# Substitutions in a nanobody designed against high-potential iron-sulfur protein

Target, high-potential iron-sulfur protein: MKTSRRHFLMLSVGMSSSLMLSRIAFADTADTLSEADPKAQAVGYKEDASMVDKAKFPAYTAGQTCANCSLFQGKATDTYGGCTLFGDKQVAARGWCSSYSNM

Starting nanobody, numbered sequentially along the chain: EVQLVESGGGLVQPGGSLRLSCAASGFPIEDYTISWVRQAPGKGLEWIGRINMNGNTHYNPSLESLVTISRDNSKNTLYLQMNSLRAEDTATYYCARLDVTGLGYGGYHAYYVWGQGTTVTVSS

Backbone model:
């Protein structure tokens, strides 16, 4: 009747026996934009704006962050929030990318 | 179609207050970042502030104490409250919608949808 795909999703090793591992894996991979993501690399995204290479991105000015960017969807107090460029991935409020817009 | 229409401009005395409206049609205003921008006679554009999708507001620091941006999603309308008006606040006031195509160039280039503007004159 049903396929064995549910068994393949079982990554399953340990899952039934370790709730902590599921939570850790879930927290590590959900929602957050990785700096290694090709879309993040294309715009020089950093989770910490102070790590931006100004030689590569001379338009970067200290004080520019996702928190004050026109595309940020998070609340003023959120440490992570949505960004229009990255769909359902979240960006760090103190991050930056070359698509930054202050207007 | 997609449209923004500003209203509420007029003649006001120095020290007075005025609330401008920006009525949107063809899209929900809460789905976009929308800015207020003004242009004084003979001058360039001056960005006043914006409201992001989730209601966060950001202002030009030189105007922050004089203006407040708010939104009424049930009326699909954005507002600009201006207080303690002075002659230098005489301008045409626009609202504009941010579109993500063209980002990375900075400035006004990502604002493709503009209203026709409403004129505020501050005069004795």
């Amino acid at each position: 009747m049903k396929t064995s795909r549910r068994h393949f999703l079982m990554l399953s090793v340990g899952m039934s026996s370790s709730l902590m591992l599921s939570r850790i894996a879930f927290a590590d991979t959900a929602d957050t934009l990785s700096e290694a993501d090709p879309k993040a690399q294309a715009v020089g995204y950093k989770e910490d704006a102070s790590m931006v290479d100004k030689a590569k991105f001379p338009a970067y000015t200290a004080g520019q962050t996702c928190a004050n960017c026109s595309l940020f969807q998070g609340k003023a107090t959120d440490t992570y929030g949505g960004c229009t460029l990255f769909g359902d991935k979240q960006v760090a409020a103190r991050g930056w990318c070359s698509s930054y817009s202050n207007m | 179609e997609v449209q923004l229409v500003e209203s509420g401009g007029g003649l006001v005395q120095p020290g007075g207050s005025l609330r401008l409206s920006c009525a949107a049609s063809g899209f929900p205003i809460e789905d976009y970042t929308i800015s207020w921008v003004r242009q004084a006679p003979g001058k360039g554009l001056e960005w006043i502030g914006r409201i992001n999708m989730n209601g966060n507001t950001h202002y030009n620091p030189s105007l922050e104490s004089l203006v407040t941006i708010s939104r009424d999603n049930s009326k699909n309308t954005l507002y600009l409250q201006m207080n303690s008006l002075r002659a230098e606040d005489t301008a045409t006031y626009y609202c504009a919608r941010l579109d993500v195509t063209g980002l990375g160039y900075g400035g006004y280039h990502a604002y493709y949808v503009w209203g026709q503007g409403t004129t505020v004159t501050v005069s004795s």

All structures and effects on binding described here are computed predictions, not measurements.

## 1. Aspartate in place of Asn52

In terms of predicted binding, aspartate in place of binder Asn52 is a step backward from the starting design. The asparagine, in CDR2, hydrogen-bonds to the backbone of target Cys69 and Phe72 and rests against Ser70. With aspartate, the binder cannot be placed reliably, perhaps because a negative charge is unwelcome beside backbone carbonyls.

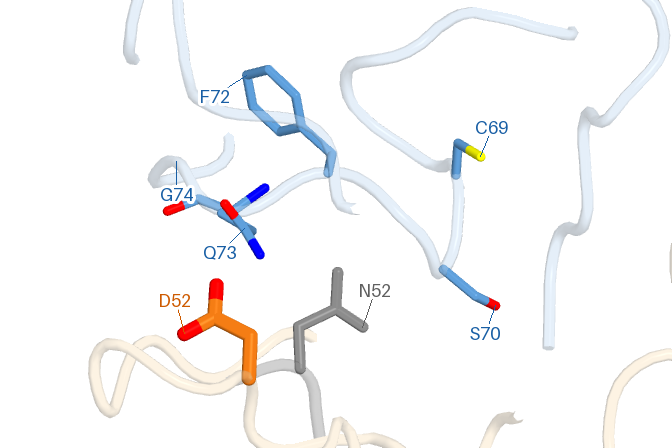
Aspartate (orange) in place of Asn52 (gray), with target Cys69, Ser70, Phe72, Gln73 and Gly74 (blue). In every panel, a dashed line is a polar contact in that particular model; only those that persist from model to model count as bonds in the text.

## 2. Isoleucine in place of Tyr108

With isoleucine in place of Tyr108 in CDR3, predicted binding stays about the same. The tyrosine lies against target Met103, which isoleucine only grazes, so this contact seems to contribute little. The starting design remains the current lead.

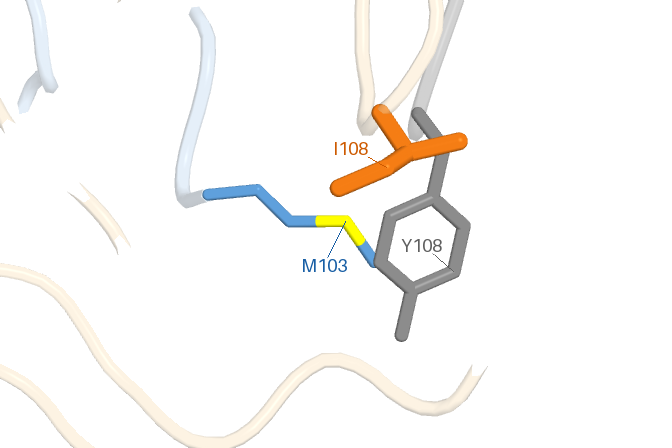
Isoleucine in place of Tyr108, with target Met103.

## 3. Serine in place of Tyr111

The modelled grip on the target tightens with serine in place of Tyr111 in CDR3. The tyrosine packs against target Met103 and hydrogen-bonds to its backbone, whereas serine makes no lasting contact.

The pose shifts, however. Binder Ser35 now bonds to the backbone of target Met103, binder Asn52 trades target Cys69 and Ser70 for Gln73, and binder Thr33 loses its bond to target Ser70. Removing the bulky ring may let the nanobody seat better. This candidate becomes the current lead.

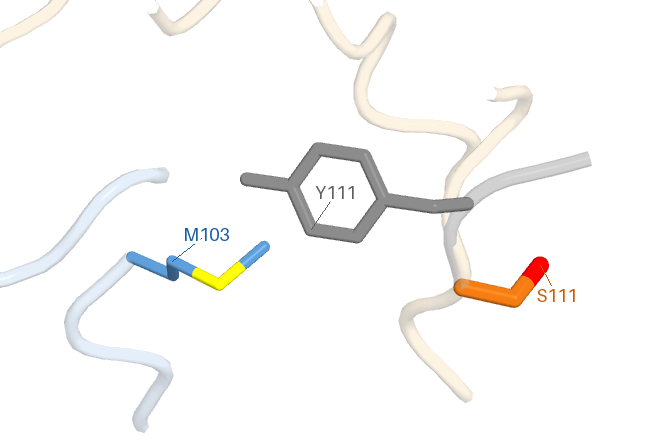
Serine in place of Tyr111, with target Met103.

## 4. Substitutions at positions 50, 52 and 108

Phenylalanine in place of Arg50, histidine in place of Asn52 and phenylalanine in place of Tyr108 are together a large step backward in predicted binding. Both new CDR2 rings touch the target, but the hydrogen bonds from these positions to its backbone disappear. In CDR3, Phe108 keeps target Leu85 and exchanges Val43 for Leu71 and Ser99. Packing appears to be poor compensation for the lost bonds, although no single substitution can be blamed.

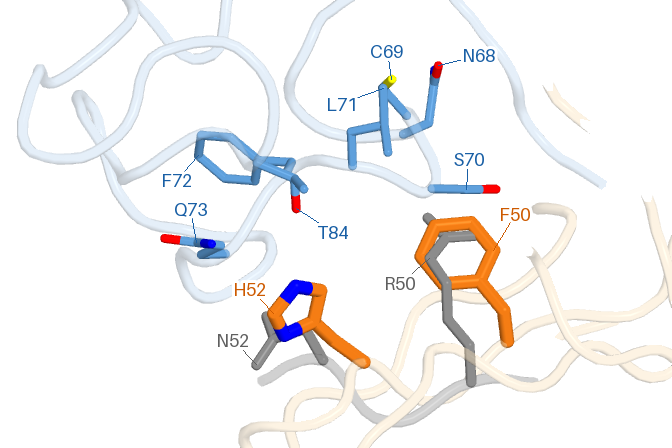
Phenylalanine in place of Arg50 and histidine in place of Asn52, with target Asn68 through Gln73 and Thr84.

## 5. Alanine in place of His58

With alanine in place of His58 in CDR2, predicted binding deteriorates sharply. The histidine hydrogen-bonds to the backbone of target Gly74 and leans on Ala76. A methyl group offers neither that bond nor the same reach, which may explain why no dependable pose emerges.

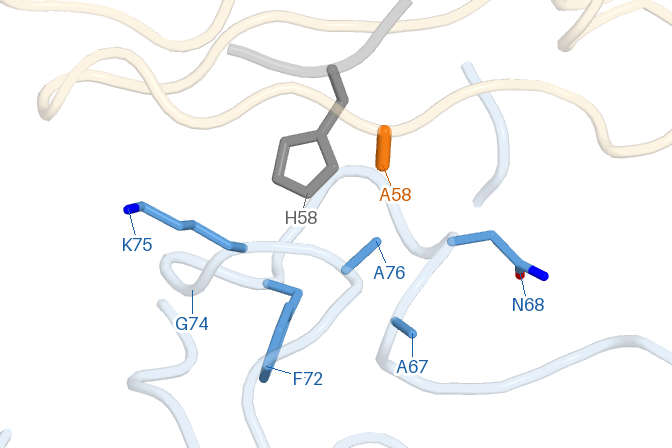
Alanine in place of His58, with target residues including Phe72, Gly74 and Ala76.

## 6. Threonine in place of Met53

The computed grip loosens with threonine in place of Met53 in CDR2. Both residues bond to target Gln73 through their own backbone, but threonine replaces methionine's packing there with a side-chain hydrogen bond. Binder Asn52 also loses its bond to target Gly74. Covering Gln73 with a long nonpolar side chain seems worth more than the added polar contact.

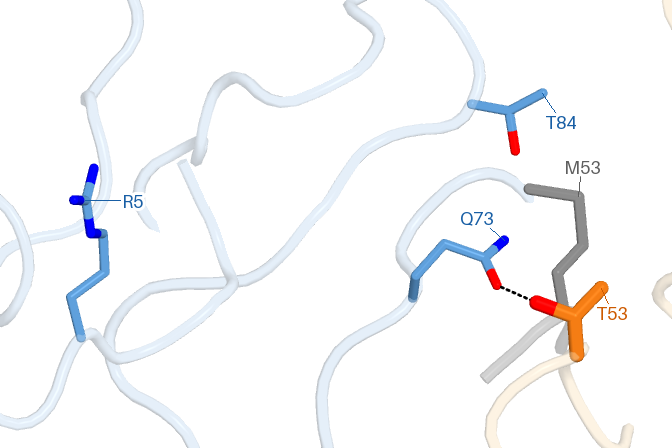
Threonine in place of Met53, with target Arg5, Gln73 and Thr84.

## 7. Substitutions at positions 106, 108 and 112

Tyrosine in place of Gly106, tryptophan in place of Tyr108 and methionine in place of Tyr112, all in CDR3, are a step backward in predicted binding. Tyr106 settles against target Ala42, which glycine hardly reaches. Trp108 leaves target Val43, packs against Leu71, Leu85 and Ser99, and hydrogen-bonds to Ser99. Met112 still touches target Met103 but lacks tyrosine's bond to Ser101. With so much new contact, the cause of the decline is unclear.

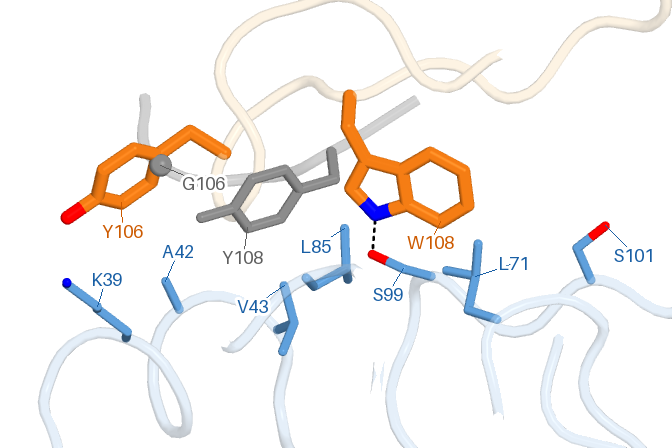
Tryptophan in place of Tyr108 and tyrosine in place of Gly106, with target residues including Ala42, Val43, Leu71, Leu85 and Ser99.

## 8. Valine in place of Asn52

With valine in place of binder Asn52, predicted binding is essentially unchanged. Valine still packs against target Gln73 but gives up the bonds to the backbone of Phe72, Gln73 and Gly74. Nearby, binder Arg50 trades its bonds to target Asn68 and Cys69 for bonding to Ser70. Asparagine's bonds thus look dispensable in this pose, consistent with charge being aspartate's problem in the earlier one. The current lead keeps Asn52.

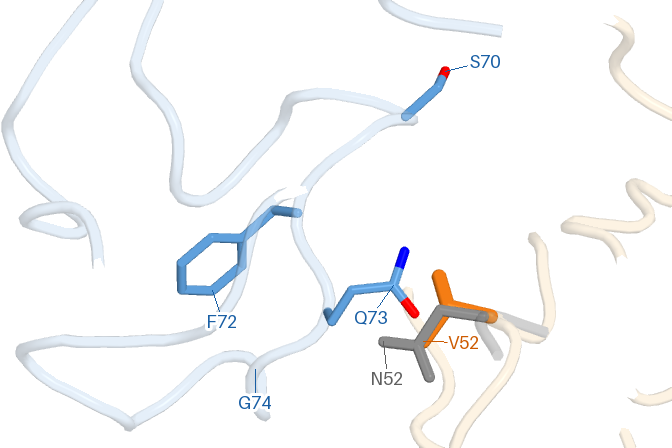
Valine in place of Asn52, with target Ser70, Phe72, Gln73 and Gly74.

## 9. Leucine in place of Ala110

The modelled grip tightens greatly with leucine in place of Ala110 in CDR3. Alanine merely brushes target Ser101, whereas leucine reaches target Leu71. Pairing these nonpolar side chains probably shields both from water, and the other contacts are undisturbed. This candidate becomes the current lead.

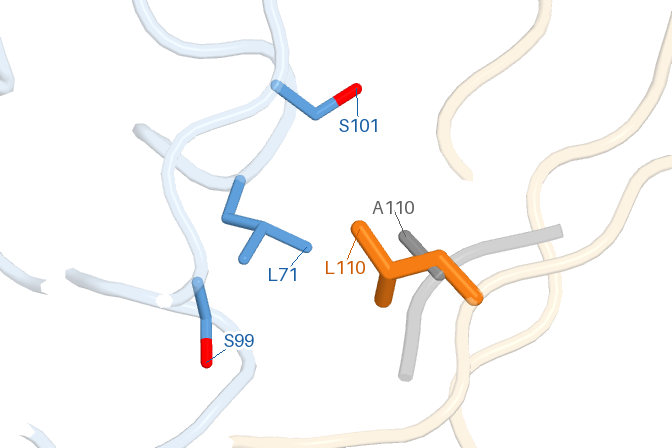
Leucine in place of Ala110, with target Leu71, Ser99 and Ser101.

## 10. Substitutions at positions 57, 102 and 112

Proline in place of Thr57, glutamate in place of Gly102 and phenylalanine in place of Tyr112 together improve predicted binding. Positions 57 in CDR2 and 102 in CDR3 make no persistent target contact before or after. Binder Phe112 lies against target Met103 as tyrosine does, while binder Arg50 gains packing on that methionine and binder Val37 loses it. These small changes do not clearly explain the gain or identify its source. All three substitutions pass into the current lead.

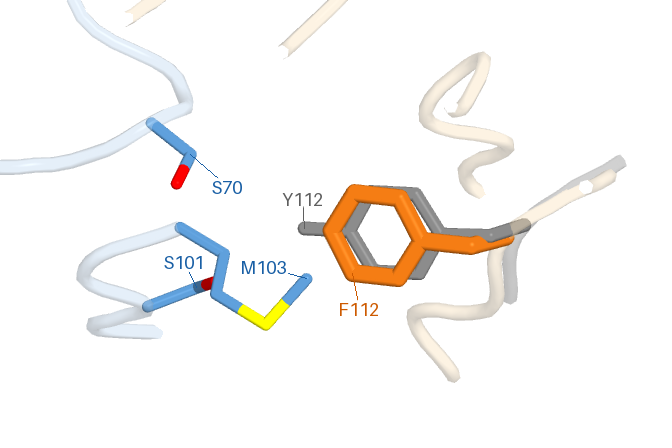
Phenylalanine in place of Tyr112, with target Ser70, Ser101 and Met103.

## 11. Substitutions at positions 35, 52 and 53

With tyrosine in place of both Ser35 and Asn52, and aspartate in place of Met53, predicted binding deteriorates severely. Tyr35, in CDR1, preserves the bond to target Met103, and binder Tyr52 bonds to the target backbone at Ser70 and Phe72. Binder Asp53, however, scarcely meets target Gln73, and binder Thr33, Trp47 and Arg50 lose bonds to target Gln73, Met103 and Asn68, respectively. Crowding by the rings and loss of methionine's contacts may both contribute.

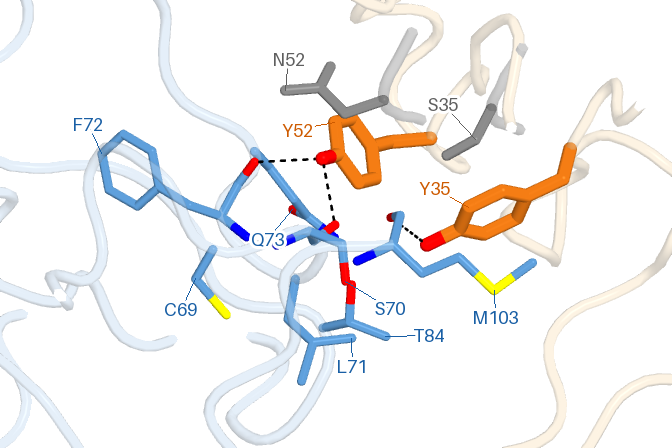
Tyrosine in place of Asn52 and Ser35, with target Cys69 through Gln73, Thr84 and Met103.

## 12. Aspartate in place of Tyr108

The predicted grip loosens with aspartate in place of binder Tyr108. In the current lead the ring covers target Val43 and Leu85, while aspartate finds no stable partner. A short, charged side chain is probably a poor match for this hydrophobic patch.

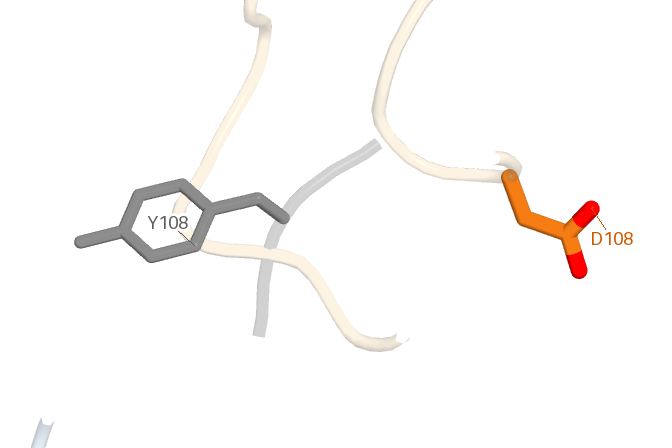
Aspartate in place of Tyr108, with the old binder laid onto the new pose and no target residue near enough to draw.

## 13. Alanine in place of Leu110

In terms of predicted binding, alanine in place of binder Leu110 is a step backward. The reversal removes the packing against target Leu71, and binder Trp47 and Arg50 each lose some contact with target Met103. This supports the hydrophobic reading of candidate 9.

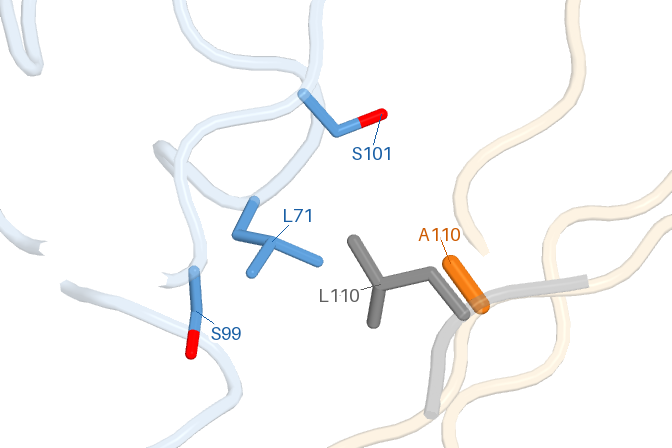
Alanine in place of Leu110, with target Leu71, Ser99 and Ser101.

## 14. Glutamine in place of Arg50

With glutamine in place of binder Arg50, predicted binding falls steeply. Arginine hydrogen-bonds to the backbone of target Asn68, Cys69 and Met103 and packs against Ser70 and Met103, bridging a loop and the chain's end. Glutamine yields no convincing pose. It is shorter and uncharged, and presumably cannot make the same bridge.

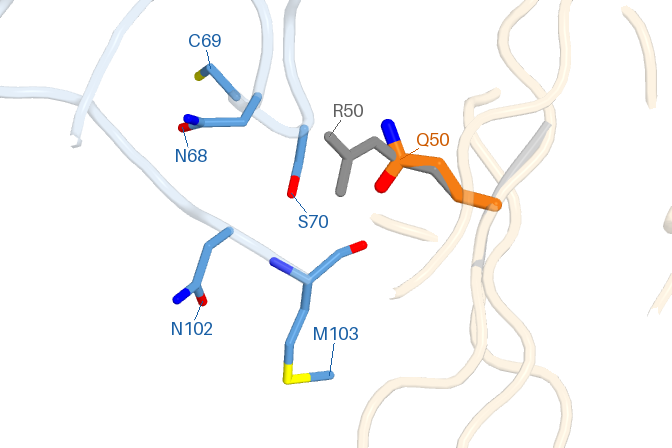
Glutamine in place of Arg50, laid onto the earlier design's pose, with target Asn68, Cys69, Ser70, Asn102 and Met103.

## 15. Substitutions at positions 35, 50 and 98

With alanine in place of Ser35, methionine in place of Arg50 and phenylalanine in place of Leu98, the computed grip loosens drastically. No trustworthy pose remains. The first two substitutions remove side-chain donors to the backbone of target Met103, and the third enlarges a CDR3 residue resting on target Ser70. Losing arginine could suffice, given candidate 14, but the effects are not separated.

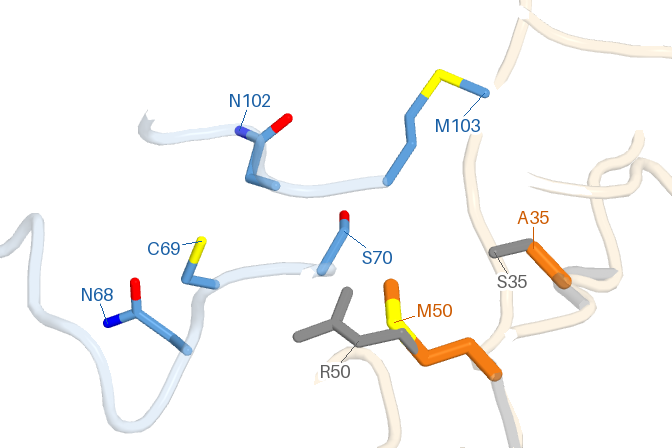
Methionine in place of Arg50 and alanine in place of Ser35, laid onto the earlier design's pose, with target Asn68, Cys69, Ser70, Asn102 and Met103.

## 16. Proline in place of Asn56

Proline in place of Asn56 in CDR2 is a large step backward in predicted binding. Asparagine bonds to the backbone of target Gln73 and Gly74 and lies against Gly74 and Lys75. Proline, which cannot donate hydrogen bonds, keeps only the Lys75 contact. Binder Asn54 also loses its bond to target Gln73, suggesting that the rigid ring disturbs the loop. New contacts from binder His58, Leu98 and Tyr108 evidently do not compensate.

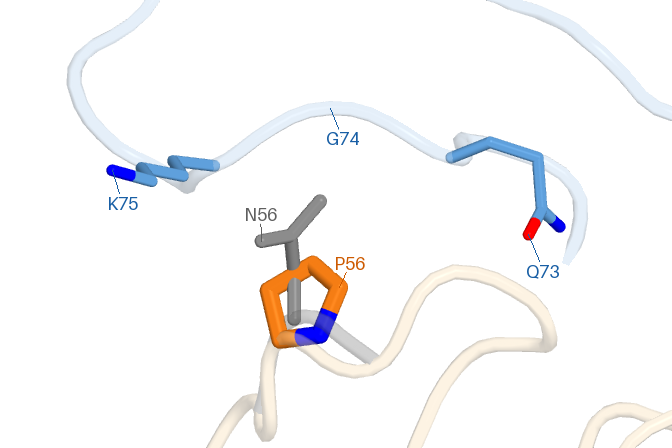
Proline in place of Asn56, with target Gln73, Gly74 and Lys75.

## What the predictions favor

Candidate 10 is the best overall, with far better predicted binding than the start and a confidently modelled interface. It carries Pro57, Glu102, Leu110, Ser111 and Phe112.

Its sequence: EVQLVESGGGLVQPGGSLRLSCAASGFPIEDYTISWVRQAPGKGLEWIGRINMNGNPHYNPSLESLVTISRDNSKNTLYLQMNSLRAEDTATYYCARLDVTELGYGGYHLSFVWGQGTTVTVSS

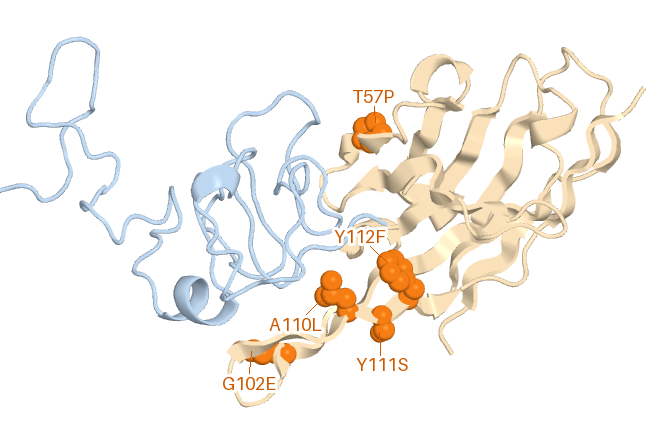
The whole final complex, with the target pale blue, the binder pale orange and side chains that differ from the start as orange spheres.

The predictions favor a binder whose CDR2 hydrogen-bonds to the target's loop backbone. Arg50, Asn56 and His58 matter most, since the single substitution tested at each is very costly. Binder position 53 prefers methionine to threonine against target Gln73, while position 52 accepts asparagine or valine.

In CDR3 they favor hydrophobic packing: Leu110 against target Leu71, and Tyr108 against target Val43 and Leu85. A small serine at binder position 111 suits a pose in which binder Ser35, Trp47, Arg50, Phe112 and Trp114 surround the target's terminal Met103.

They disfavor aspartate at binder position 52 or 108, proline at 56, alanine at 58 or 110, and every tested candidate that gives up Arg50.